The target is a PepSY domain-containing protein from Chloroflexota, possibly a single domain of it, and the binder is an antibody Fv.

Target sequence: MDPKTIKSISAQIYRQFPEMSGIAPKVRARPVPESQRAFKKPAAPTYLLNYQTKAALPEGKSISRWVRVVVDAQGKIIKITTSH

Starting design: VH: EVQLQESGPSLVKPSQTLSLTCSVTGDSNPYFETSWIRKFPGNKLEYMGYIVSSGRTYYHPSLKSRISITRDTSKNQYYLQLNSVTTEDTATYYCARDNLAYWGQGTSVTVSS VL: DIVLTQSPATLSVTPGDSVSLSCRASQSVSFFLHWYQQKSHESPRLLIKYADTLESGIPSRFSGSGSGTDFTLSINSVETEDFGMYFCQQDKSDPFTFGGGTKLEIK

Predicted starting complex, target first:
């Protein structure tokens, strides 16, 4: 996945989740498991972009905050999940 | 397939509140940004603001004192309120989705006595 | 606010001509520049996203180029359905802004 596509996805994510601004995602390719479902395969693998930061809690504690974005080979956002 | 439809009054009197609804049908995209754009007479486009999937909003600074964008996620509807309108608010109003890839048909609003 | 200046304001051509439309930003928008077509009584239609990426379903005679402040939409061999308004739009910085448009009309 090229850097321009990562920057364009990230700009969209930073608008949705301003707490992630400036965080570079970890990127992984992920094929859809075929053995679990009867459906048409995508033409190319999808990608997972993981944006992660820490949120401060009282008493000096912290909790991990993450946004995980699944995109197709053209960089179209398919799914977003969050830590909440 | 995603479809957007604007609805609301076509005529509003000065000093009143303009209220518009954007109804979204079809498969929902995991990216929930919904935007309001207007086109003035003379073909000038203005980006008014957006609401994201979390409910957080952004408003154009020139409108911030008068605009409200809200939603009802159970109905998949998005609302524009513009308070204290003047004749300068006469425009065609559009809602759009997915970074302005999908647009409604637009609804023409005239502000006149 | 980032001002987008489109030129020319009007472009008169014969079908089959190749044309280029300019959009100039008052400050860098990197590649966060998009092109739309709007015909009379229609909603805007996205043509080019992120300066040079053709939207799905848009004819290949449309292309985009540029980065930073200077951007070009090119139409190779204009067809009769291509006449209408063309707008550039940036989403690099809030507020998002549109250019003033270029009218493509038949000579």
């Amino acid at each position: 996945m090229d850097p321009k596509t990562i920057k364009s996805i990230s700009a969209q994510i930073y608008r949705q989740f301003p707490e992630m601004s400036g965080i570079a995602p970890k990127v992984r390719a992920r094929p859809v498991p075929e053995s679990q479902r009867a459906f048409k395969k995508p033409a190319a693998p999808t990608y997972l972009l993981n944006y992660q930061t820490k949120a401060a809690l009282p008493e000096g504690k912290s909790i991990s905050r993450w946004v995980r974005v699944v995109v197709d080979a053209q960089g179209k956002i398919i799914k977003i999940t969050t830590s909440h | 397939e995603v479809q957007l439809q604007e609805s609301g009054p076509s005529l509003v009197k000065p000093s009143q509140t303009l209220s518009l609804t954007c109804s979204v049908t079809g498969d929902s995209n995991p990216y929930f940004e919904t935007s309001w754009i207007r086109k003035f007479p003379g073909n000038k486009l203005e980006y008014m603001g957006y609401i994201v999937s979390s409910g957080r909003t952004y408003y154009h600074p020139s409108l911030k004192s008068r605009i409200s964008i809200t939603r009802d996620t159970s109905k998949n509807q998005y609302y524009l309120q513009l308070n204290s309108v003047t004749t300068e608010d006469t425009a065609t109003y559009y809602c759009a989705r997915d970074n302005l890839a999908y647009w409604g048909q637009g609804t023409s609003v005239t502000v006149s006595s | 606010d980032i001002v987008l200046t489109q030129s020319p304001a009007t472009l008169s051509v014969t079908p089959g001509d190749s044309v280029s439309l300019s959009c100039r930003a008052s400050q860098s928008v990197s590649f966060f520049l998009h092109w739309y077509q709007q015909k009379s009584h229609e909603s805007p239609r996205l043509l080019i996203k992120y300066a040079d990426t053709l939207e799905s379903g848009i004819p290949s005679r449309f292309s985009g180029s540029g980065s930073g402040t200077d951007f070009t939409l090119s139409i190779n061999s204009v067809e009769t359905e291509d006449f209408g308004m063309y707008f550039c739009q940036q989403d690099k910085s809030d507020p998002f802004t549109f250019g003033g448009g270029t009218k493509l009309e038949i000579k």

The site runs along a helical stretch from K4 to P18, with nearby D2 and a loop and strand from K76 to I80. Numbering is sequential along each chain; binder residues are called heavy-chain or light-chain, and all others are the target's. Every structure and binding outcome here comes from a model, and none has been measured.

After heavy-chain Y31L+E33T, does predicted binding go down? No, it stays about level. In CDR-H1, the leucine keeps the tyrosine's contacts with Q16 and I80 and adds Q12 and I77, while the threonine gives up a salt bridge to R15 and only grazes Q16. Gain and loss may cancel, or neither may matter much. We keep the starting design.

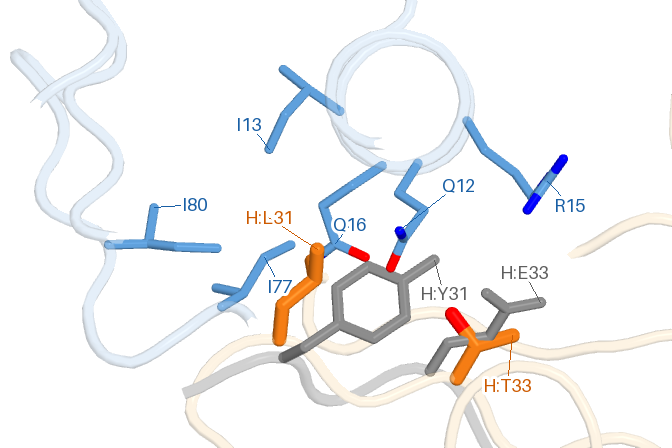
Heavy-chain Y31L+E33T near Q12, R15, Q16, I77 and I80, with old side chains gray, new ones orange and target residues blue. Only one of the repeated predictions is pictured each time, with dashes for its possible hydrogen bonds; the text follows the consensus of the predictions, so the two can differ.

Does light-chain Y50F+F96L reduce predicted affinity? Yes, sharply. The CDR-L2 tyrosine hydrogen-bonded to K4 through its backbone and rested on S8, and the CDR-L3 phenylalanine lay against R15. The variant has no reliable pose, so we cannot tell which swap is responsible, and we drop both.

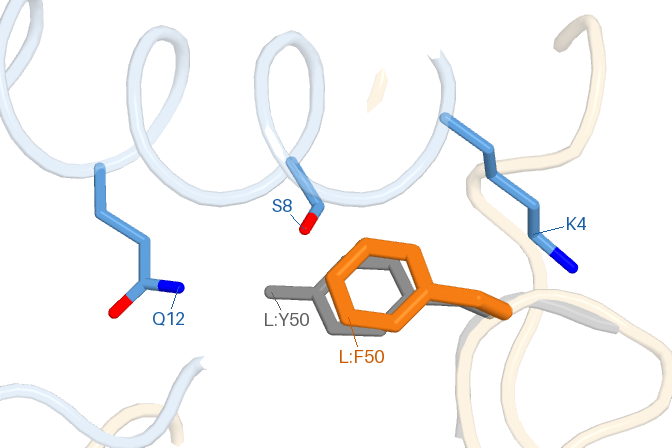
Light-chain Y50F, overlaid on the earlier design's pose, with K4, S8 and Q12.

Is heavy-chain V52M an improvement in predicted binding? No, it is a large regression. This CDR-H2 valine sits against Q16, and with methionine the model cannot place the binder confidently. Perhaps a longer side chain lacks room here. Valine stays.

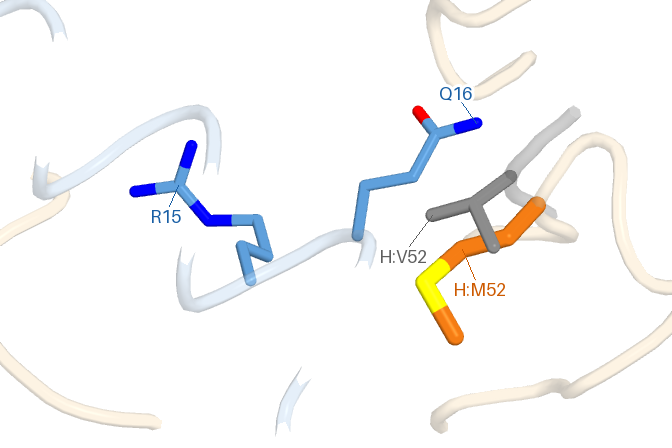
Heavy-chain V52M beside R15 and Q16.

With heavy-chain F32M, does modelled binding fall? No, it rises. In CDR-H1, the phenylalanine only brushed Q16, and the methionine only brushes K76. Heavy-chain Y31 gains contact with I78, while heavy-chain S53 loses a backbone hydrogen bond to Q16. The benefit may be indirect, with a flexible side chain letting the loop settle toward the strand. This becomes the best design so far.

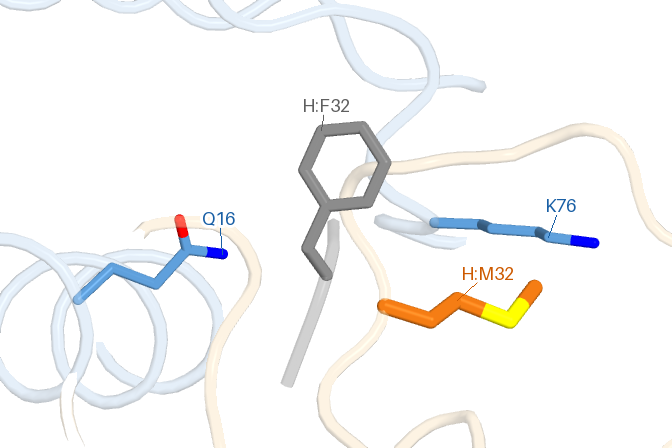
Heavy-chain F32M with Q16 and K76.

Does light-chain F32Y+D52E weaken predicted affinity? Yes, greatly. The CDR-L1 phenylalanine covered A11, and the CDR-L2 aspartate formed a salt bridge with K4. Adding a hydroxyl to one and a methylene to the other looks conservative, yet no dependable pose remains. Either could be the cause, and neither is kept.

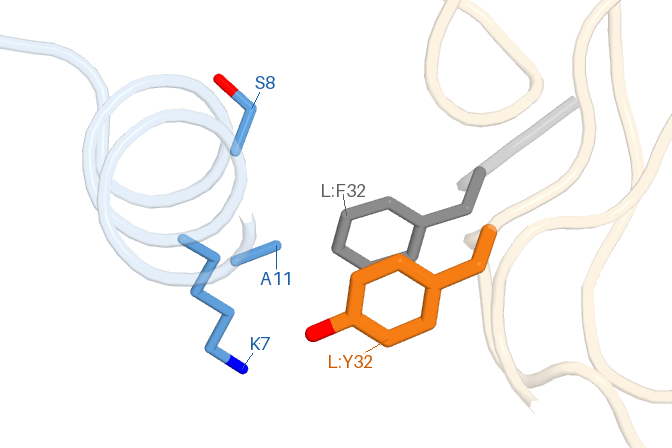
Light-chain F32Y near K7, S8 and A11.

Does light-chain F96E improve predicted binding? No, it makes it far worse. Glutamate might seem a natural partner for R15, but the model finds no convincing pose. The phenylalanine probably supplies a flat surface for the arginine, and it may also support the junction of the antibody's two chains. We retain the ring.

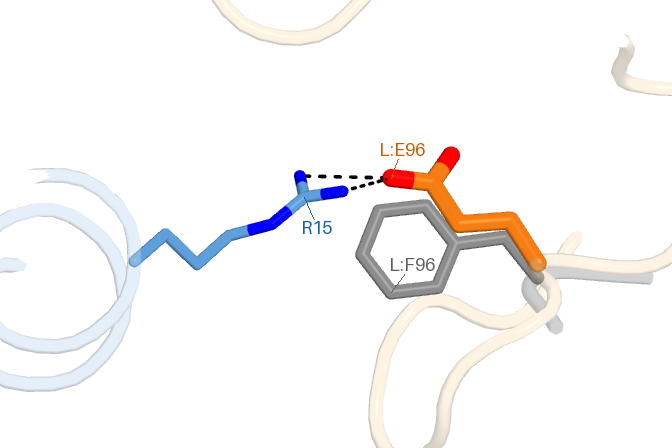
Light-chain F96E beside R15.

After light-chain T53S, does computed binding drop? No, it holds about steady. The CDR-L2 threonine hardly reaches K4, and serine makes no lasting contact, so there seems little to lose. The best design so far is unchanged.

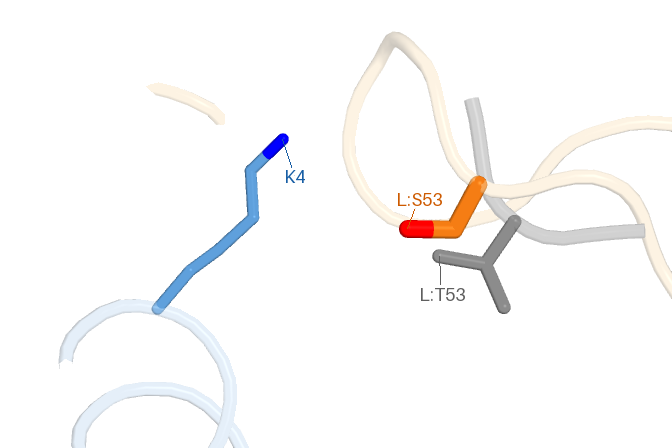
Light-chain T53S near K4.

Does light-chain F31D lower predicted affinity? Yes, by a wide margin. The CDR-L1 ring lay against both K4 and K7. Aspartate keeps only K7, though it forms a salt bridge there, and light-chain F32 and Y50 gain contacts with K7 and S8 respectively. Lysine has a long hydrocarbon stem, and covering both stems apparently matters more than these gains. The swap is discarded.

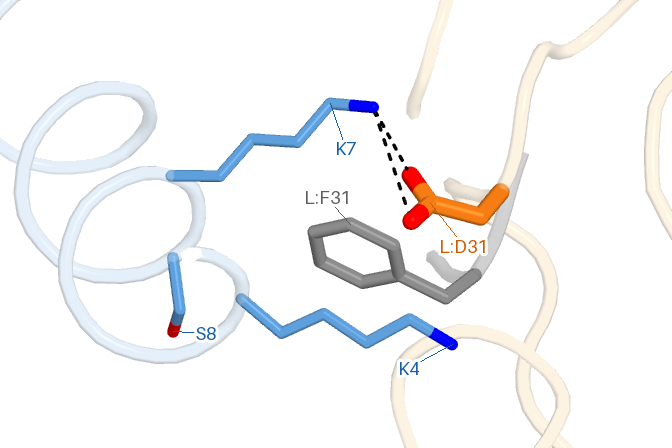
Light-chain F31D with K4, K7 and S8.

Is light-chain T53R a step forward in predicted binding? Yes, it is. Where threonine just grazed K4, arginine lies along it, forms a salt bridge with D2 and hydrogen-bonds to T5. Those contacts seem to outweigh having a positive charge close to K4. This is now the best design so far.

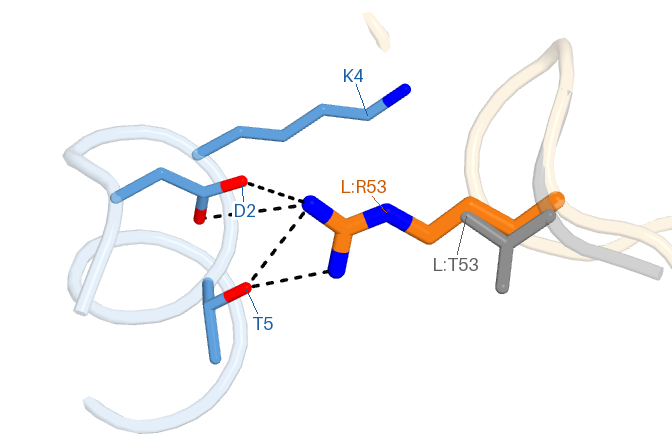
Light-chain T53R with D2, K4 and T5.

After light-chain R53T+D94S, does predicted binding decline? Yes, it does. Restoring threonine gives up the D2 and T5 contacts, and heavy-chain R56 loses its hydrogen bond to the R15 backbone. At light-chain 94, in CDR-L3, neither residue holds a steady contact. The previous variant suggests that losing arginine accounts for at least part of the decline. We keep neither swap.

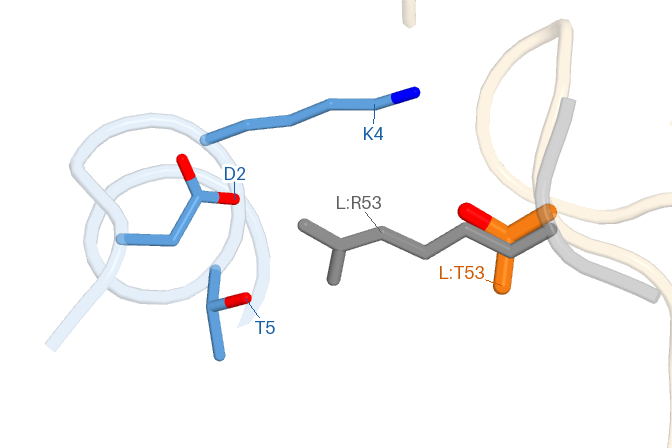
Light-chain R53T with D2, K4 and T5.

Does heavy-chain N99L+light-chain S30D reduce expected affinity? No, it raises it. In CDR-H3, leucine stays against Q12 but forgoes the asparagine's hydrogen bonds to Q12 and R15. In CDR-L1, aspartate forms a salt bridge with K7 where serine had no stable contact, and the neighboring ring is preserved. Heavy-chain Y58 also replaces heavy-chain R56 in bonding to the R15 backbone. We cannot divide the credit, and both swaps enter the best design so far.

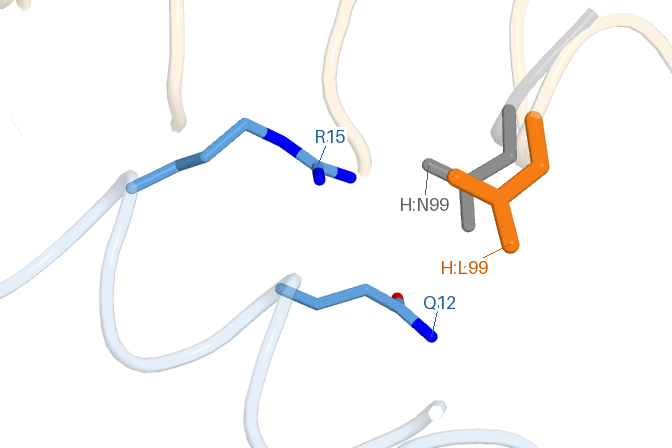
Heavy-chain N99L beside Q12 and R15.

Does heavy-chain S53Y bring better predicted binding? No, it is about the same. The CDR-H2 serine hydrogen-bonds to Q16, whereas tyrosine makes only glancing contact, suggesting that this bond is dispensable. We stay with serine.

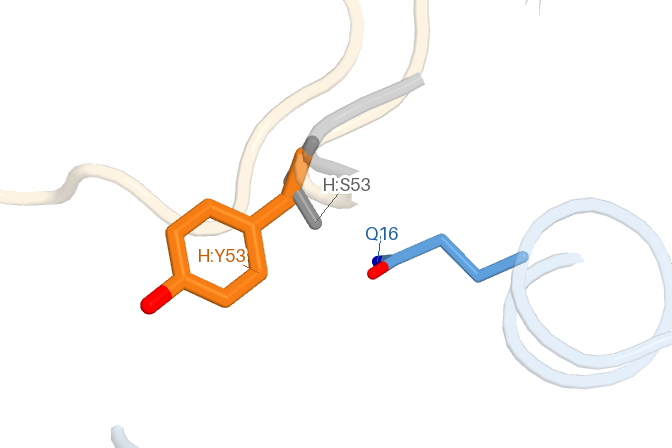
Heavy-chain S53Y near Q16.

With heavy-chain Y50Q+Y58F, does modelled binding go down? No, it goes up. Both sit in CDR-H2. Glutamine keeps the tyrosine's contact with R15 and adds a hydrogen bond, while phenylalanine trades a bond to the R15 backbone for packing on that residue. Heavy-chain R56 regains that backbone bond, and light-chain D94 forms a salt bridge to R15 as heavy-chain E33 loses one. Heavy-chain Y31 also lets go of I77, and heavy-chain S53 loses its bond to Q16. The pair may enclose the arginine better, and together they give us a new best design so far.

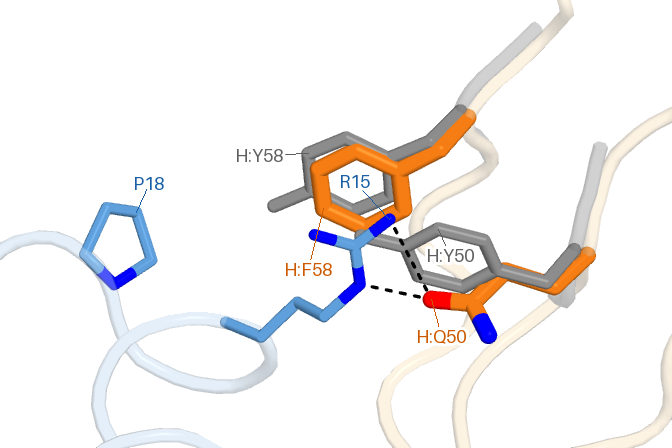
Heavy-chain Y50Q+Y58F with R15 and P18.

Does light-chain F32N cost predicted affinity? Yes, it does. The phenylalanine by now spans K7, S8 and A11, whereas the small, polar asparagine holds none of them. Light-chain D30 also loses its salt bridge to K7, and heavy-chain Q50 its packing on R15, so the ring may steady the wider interface. It stays.

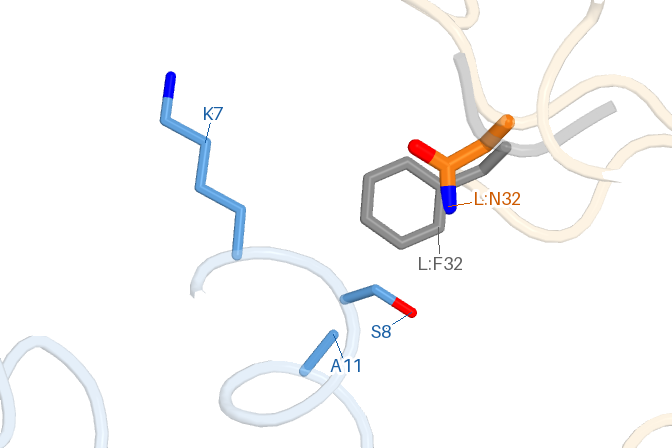
Light-chain F32N with K7, S8 and A11.

Does heavy-chain S54P+light-chain F32M represent an improvement in predicted binding? No, it is a steep regression. Proline in CDR-H2 loses the serine's hydrogen bond to the Q16 backbone, and methionine reduces the ring's broad contact to a brush with A11. Heavy-chain M32 slips off I77, and heavy-chain Q50 no longer packs on R15. Either swap could contribute, and both are rejected.

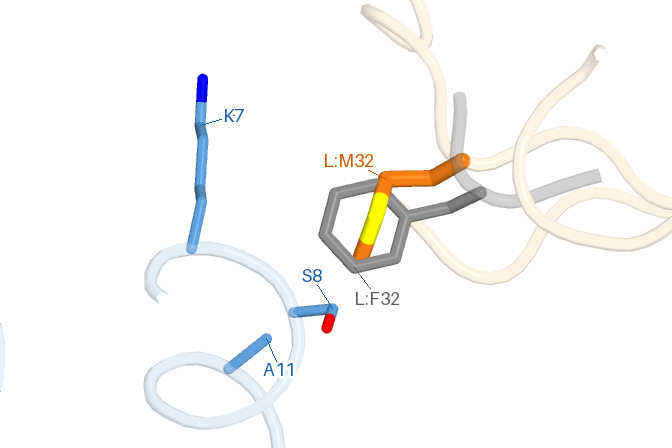
Light-chain F32M with K7, S8 and A11.

The overall best design therefore carries heavy-chain F32M+Y50Q+Y58F+N99L and light-chain S30D+T53R. It is predicted to bind far better than the starting design, with a confidently modelled interface.

Final design: VH: EVQLQESGPSLVKPSQTLSLTCSVTGDSNPYMETSWIRKFPGNKLEYMGQIVSSGRTFYHPSLKSRISITRDTSKNQYYLQLNSVTTEDTATYYCARDLLAYWGQGTSVTVSS VL: DIVLTQSPATLSVTPGDSVSLSCRASQSVDFFLHWYQQKSHESPRLLIKYADRLESGIPSRFSGSGSGTDFTLSINSVETEDFGMYFCQQDKSDPFTFGGGTKLEIK

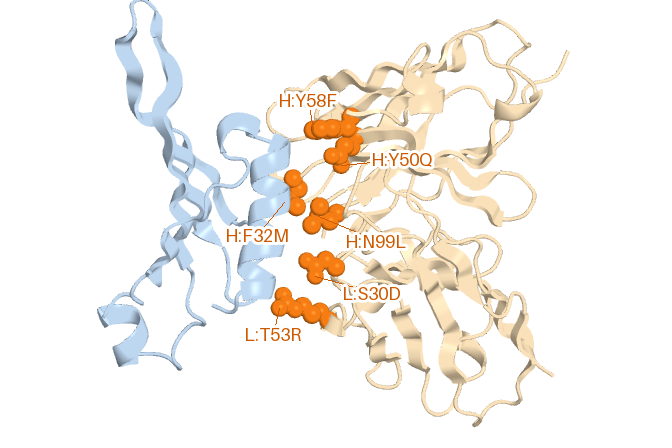
The final complex, with the target pale blue, the binder pale orange and side chains that differ from the start as orange spheres.

So what does this target want from a binder? Along the helix, the predictions favor aromatic cover: phenylalanine at light-chain 31 over K4 and K7, at light-chain 32 over K7, S8 and A11, and at light-chain 96 against R15. They favor charged partners around those rings, most clearly light-chain R53 reaching D2. The best design also pairs light-chain D30 with K7, D52 with K4 and D94 with R15, and keeps light-chain Y50 on K4 and S8, though none of these was tested alone.

On the heavy chain, the predictions favor Q50 and F58 together around R15, compact V52 against Q16, and flexible M32, which joins Y31 along the I77 to I80 stretch. Heavy-chain L99 on Q12 belongs to a favored pair, while heavy-chain 53 appears tolerant. The predictions argue against lengthening heavy-chain 52 to methionine, and above all against trading those light-chain rings for small polar or acidic side chains, even when a positive target residue lies within reach.